An arginine on a loop of the target, a BrnT family toxin from Leptospira, stood out at this site: the first helix of a 93-residue minibinder met it with acidic, polar and aromatic side chains at once.

The target's sequence was: MILWDEAKNNKLKRERGVSFETVEQMILDRKITDIIDTPSGNHPGQESFVIKIQDQYYYVPFKIVDRDIILITIIPTRKLRRRYEK

The binder started as: MSERSERIAEVVESLEYLKELFLRFLDDPRPVRKARLVFRYILRLFLRSLSEEFADEKMDEFEEAIKDKTREEIREEGEKFLDKLIEEIKKLQ

Backbone model:
Amino acid sequence: MILWDEAKNNKLKRERGVSFETVEQMILDRKITDIIDTPSGNHPGQESFVIKIQDQYYYVPFKIVDRDIILITIIPTRKLRRRYEK
Amino acid sequence: MSERSERIAEVVESLEYLKELFLRFLDDPRPVRKARLVFRYILRLFLRSLSEEFADEKMDEFEEAIKDKTREEIREEGEKFLDKLIEEIKKLQ
């Protein structure tokens, strides 16, 4: 399953206008731009989904617990745009 | 088109999509260690709509096909596995 911390989700909705429900739907609808190593050097070996919502790119770090995909956060990024757009 | 036939078509599209993401990830010169195995969980996620048991079986088979191999072997064997799986699922239509 795809799971997350609901308190974190509420904070993301309040502070960034984004939600894990949107990420889940985009994964299921084949709308993920990419899967990459998480760009932050603080988390070697972690992966992130790359998504685009309303002309803004985000990366979404995740982890695997048992067989579940756990979404950690949703982080806006300007740097990744060049990677996917010419 | 039946509900089952439509579900099979959606799974085929999801597997083609997964293959593209997988191959792109492997071709990126920046990735480090073990990240390649995360794709087996995404494979499972897409296959669950057909059967939980089938999805678990294919996740384990995918892992076996690519574990303990070099990056180039993982790319070759992983693409071959996914292509074969896609063709098998298309035959269910």

All structures and rankings came from a computer model's view of each variant's interface, and none from measurement.

We began with L45M. In the binder's second helix, Leu45 rested on the target's Ile2 and Leu28. The variant ranked lower. Methionine kept Ile2 but traded Leu28 for Ile27, so leucine's branched shape probably suited this hydrophobic patch better.

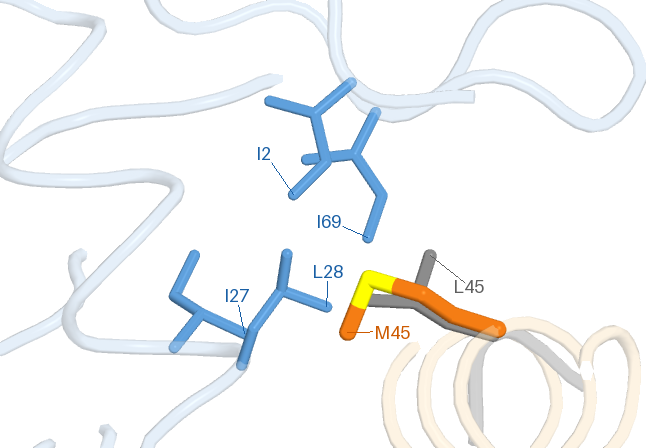
L45M beside target Ile2, Ile27 and Leu28, with the old side chain gray, the new one orange and target residues blue. Here and below, any dashes link polar atoms that lie close in one sampled model; the description keeps to bonds found in a majority of the models.

Next came Y41S, one turn back, where tyrosine lay against the target's Ile64 and Arg67. This ranked higher and became the working design. Serine touched target Ile64 and Ile69, and binder Arg40 gained a hydrogen bond to the backbone of target Asp66. Removing the ring may have let the helix settle closer.

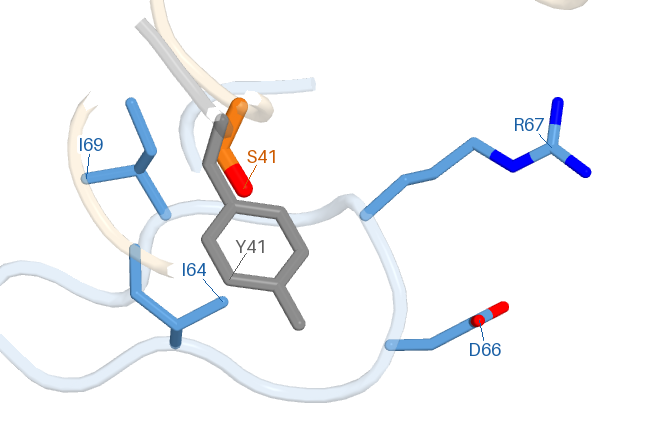
Y41S among target Ile64, Asp66, Arg67 and Ile69.

R48E reversed the charge of a second-helix residue that only grazed the target's Met1. The design ranked far lower. Glutamate found no lasting partner, and the binder's Arg40 hydrogen bond disappeared. So faint an original contact hardly explained the drop, though longer-range electrostatics might have.

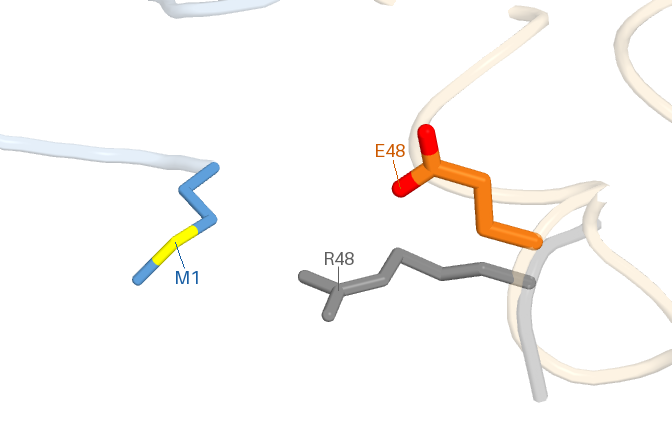
R48E near target Met1.

With S41I we returned to the serine beside target Ile64 and Ile69. It ranked lower. Isoleucine kept both and reached target Arg67, but the binder's Arg40 bond was lost, suggesting that bulk here propped the helix away.

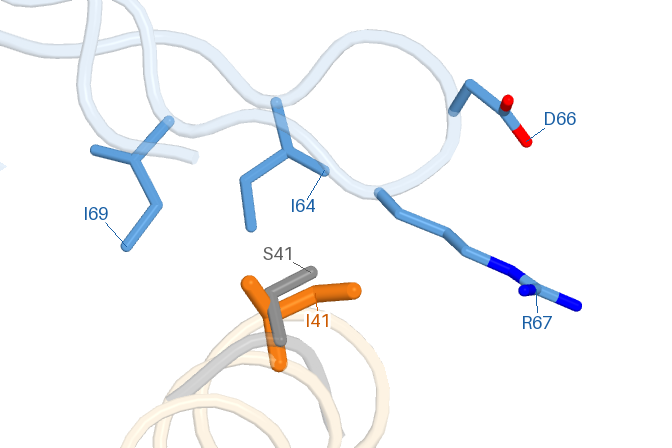
S41I with target Ile64, Arg67 and Ile69.

The next step was E10S+D28E+F46Q. In the binder, first-helix Glu10 and loop residue Asp28 formed salt bridges with target Arg30 and Arg83 respectively, while second-helix Phe46 brushed target Ile27 and Leu28. The combination ranked far lower. No reliable pose emerged, and no single substitution could be blamed.

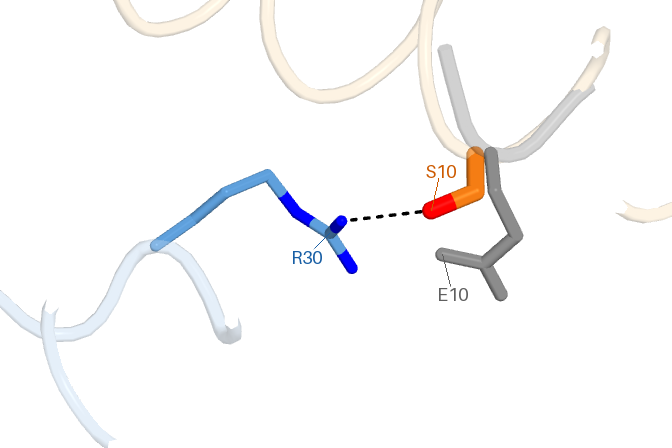
E10S beside target Arg30.

V38I enlarged a second-helix valine lying on the target's Glu47 and Phe62. It ranked higher, joining Y41S in the working design. Isoleucine had the same partners, so the contacts offered little explanation; perhaps its extra carbon filled the space more snugly.

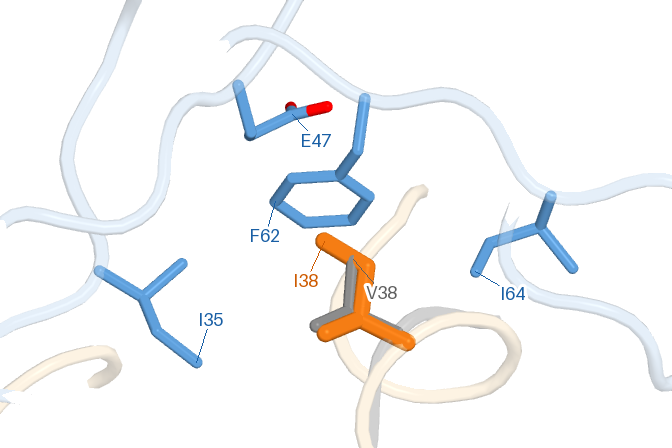
V38I facing target Glu47 and Phe62.

A turn further along, I42L reshaped a residue in light contact with target Ile35, Phe49 and Ile69. The ranking hardly moved, and Ile42 stayed. Leucine sat more firmly on Phe49 and Ile69, but apparently either hydrophobic shape served.

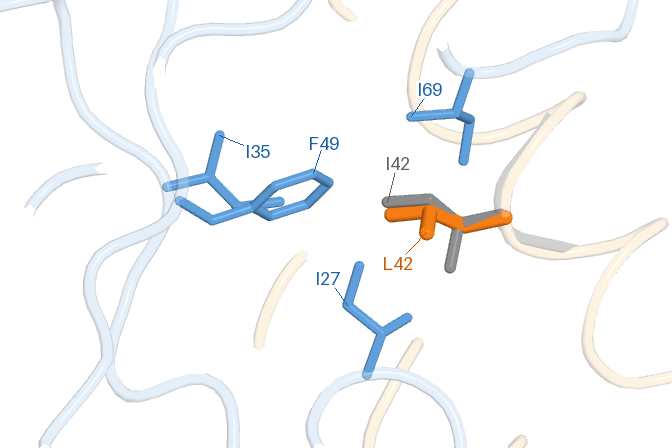
I42L near target Ile35, Phe49 and Ile69.

Then I38Q replaced the isoleucine on target Glu47 and Phe62. This ranked far lower. Glutamine touched target Phe62 and Ile64, and binder Lys34 lost its salt bridge to target Glu47. Unlike valine or isoleucine, an amide probably gave up water here without finding hydrogen bonds in return.

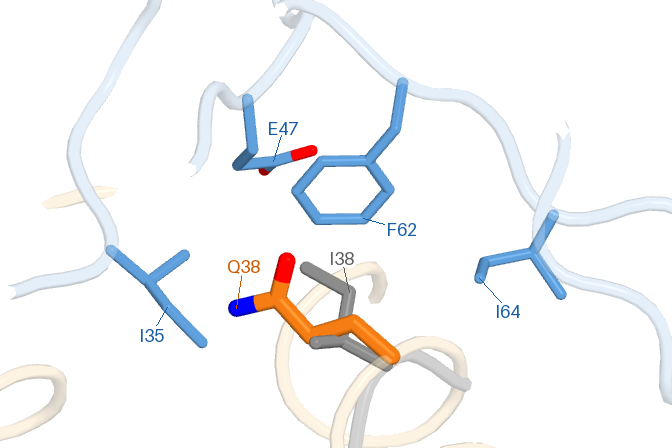
I38Q with target Glu47, Phe62 and Ile64.

R30K concerned the binder's own Arg30, a loop residue paired with the target's Asp37. It ranked about level and was not kept. Lysine merely skimmed target Ile35, Ile36 and Asp37, which suggested that the salt bridge mattered little, at least while a positive charge remained.

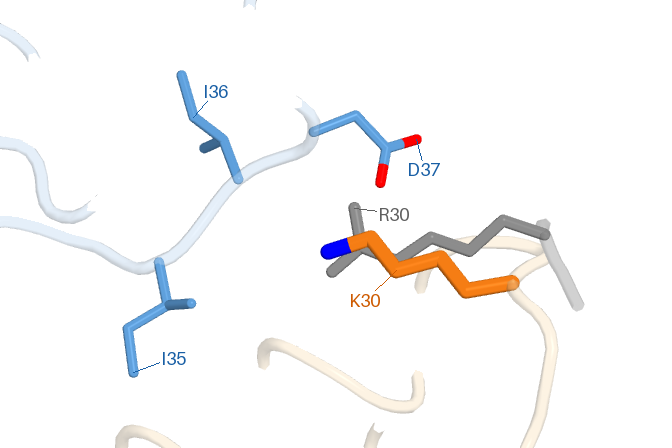
R30K alongside target Ile35, Ile36 and Asp37.

D28Q+S41L+D56Y followed. By now binder Asp28 only grazed target Arg83, and binder Ser41 sat loosely by target Ile64, Asp66, Arg67 and Ile69. Asp56, in the binder's third helix, made a salt bridge with target Arg67. The result ranked far lower, with no trustworthy pose. Crowding by leucine would have fitted the earlier steps at position 41, but the effects could not be separated.

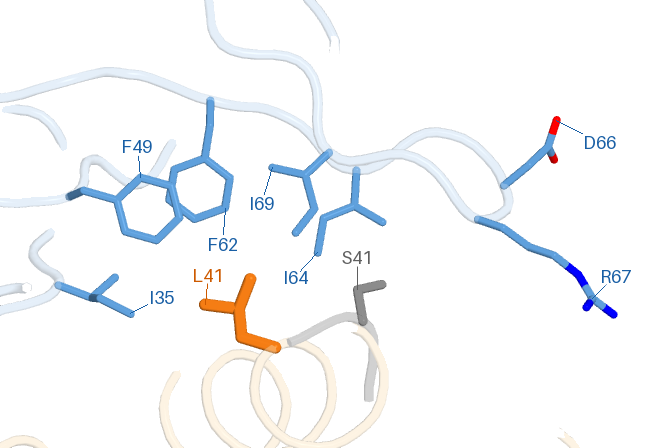
S41L amid target Ile64, Asp66, Arg67 and Ile69.

R24W took us to the first helix, where arginine hydrogen-bonded to the backbone of target Thr33 and paired with target Asp34. The substitution ranked lower. Tryptophan lay against Asp34 and hydrogen-bonded to it, but a neutral ring presumably could not make up for the lost charge pair and backbone bond.

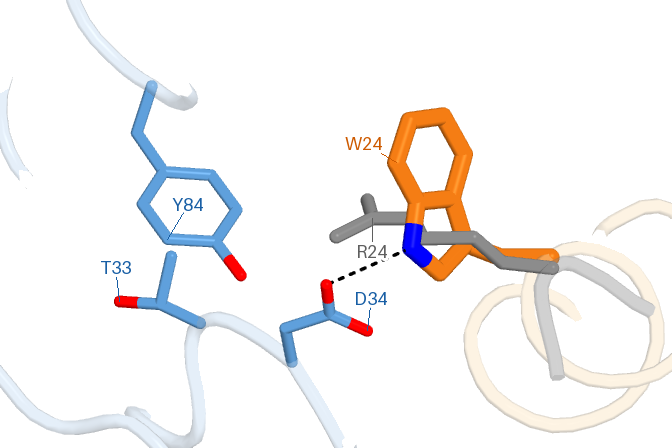
R24W by target Thr33 and Asp34.

S41P again replaced the serine hovering near target Ile64, Asp66, Arg67 and Ile69. This one ranked far lower. Proline pressed on Ile64, Arg67 and Ile69, but it lacks the backbone NH that a helix uses, and it likely strained this one.

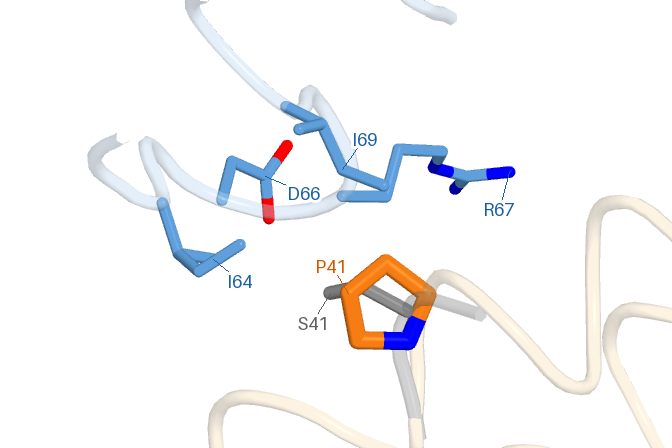
S41P against target Ile64, Arg67 and Ile69.

In E10R+L37I+D56G, the old glutamate held target Arg30 by a salt bridge and a backbone hydrogen bond, the second-helix leucine brushed target Ile64, and the aspartate paired with target Arg67. Together they ranked lower. Binder Ile37 leaned on Ile64, but Arg10 scarcely reached the target and Gly56 had no stable contact. Losing both acids was a plausible cause, though neither was tested alone.

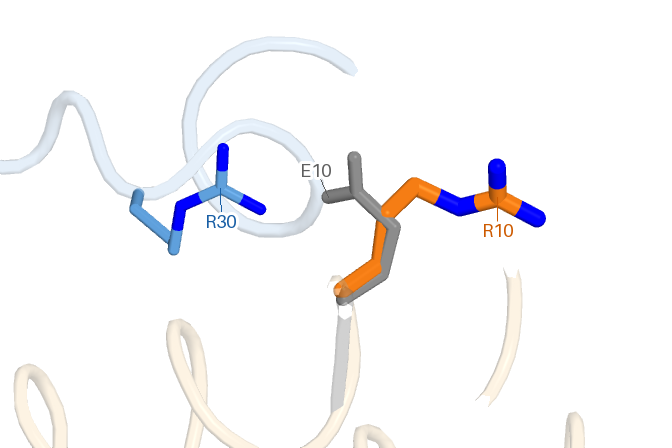
E10R next to target Arg30.

S14G removed a first-helix side chain that touched target Arg30 and hydrogen-bonded to it. The variant ranked lower. Glycine made only faint contact, and binder Glu10 lost its salt bridge too. The serine may have positioned the arginine, and glycine may also have loosened the helix.

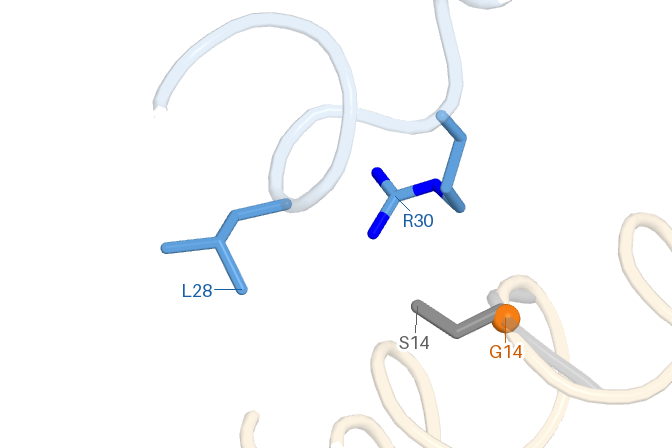
S14G near target Leu28 and Arg30.

Then came Y17F+D28K+F46Y. First-helix Tyr17 lay on target Arg30 and Ile32, hydrogen-bonding to the latter's backbone. Binder Asp28 was just within reach of target Arg83, as Phe46 was of target Ile27 and Leu28. The trio ranked higher and entered the working design. Phe17 kept the packing without the bond, Lys28 put a like charge near Arg83, and Tyr46 rested on Leu28 while hydrogen-bonding to the backbone of Ile27. That new bond may have helped, but the credit belonged to the set.

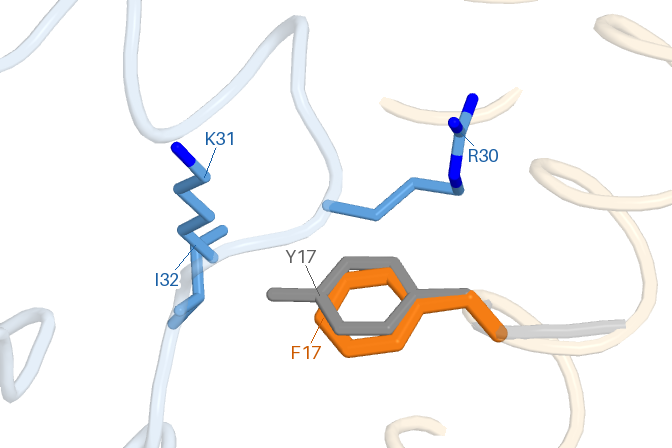
Y17F with target Arg30, Lys31 and Ile32.

E10R+F17Q+L45Q changed the glutamate paired with target Arg30, the ring on target Arg30 and Ile32, and the leucine on target Ile2 and Leu28. It ranked far lower. Binder Arg10 only grazed the target's arginine. Gln17 hydrogen-bonded to the target's backbone at Arg30 and Ile32, and Gln45 did so at Met1, but their packing on Ile32 and Leu28 was gone. The new bonds seemingly could not repay the lost charge pair and hydrophobic contact.

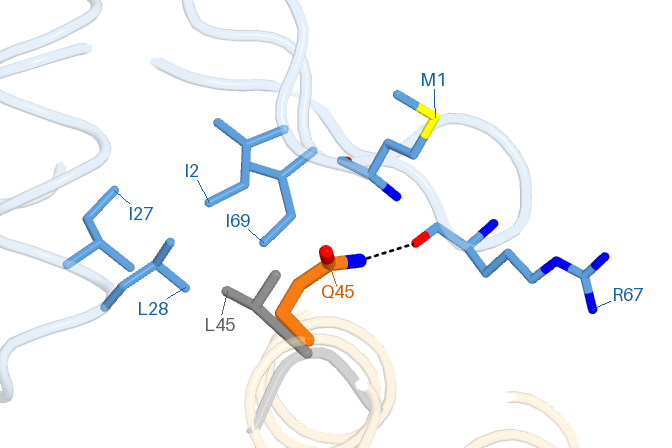
L45Q beside target Met1, Ile2 and Leu28.

The best design therefore carried Y17F+D28K+V38I+Y41S+F46Y. It ranked far higher than the start, with a confidently predicted interface.

Its sequence was: MSERSERIAEVVESLEFLKELFLRFLDKPRPVRKARLIFRSILRLYLRSLSEEFADEKMDEFEEAIKDKTREEIREEGEKFLDKLIEEIKKLQ

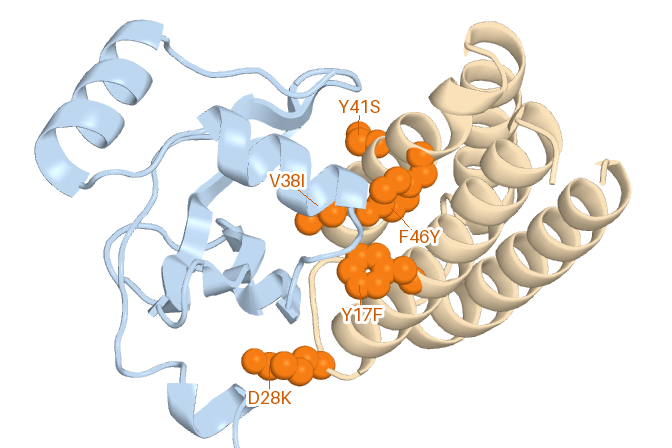
The whole final complex, with the target pale blue, the binder pale orange and side chains that differ from the start as orange spheres.

So what did this target want from a binder? On the first helix, the predictions favored surrounding target Arg30 with acids at 10 and 13, serine at 14 and an aromatic ring at 17, while keeping arginine at 24 for target Asp34. On the second, they favored isoleucine at 38 against target Phe62, a small serine at 41, either isoleucine or leucine at 42, and leucine at 45. Tyrosine at 46, and aspartate at 56 facing target Arg67, were supported only by combined steps. The predictions went against bulk or proline at 41, glutamine at 38, glycine at 14 and an acid at 48, and against combinations that stripped the target's Arg30 or Arg67 of an acidic partner.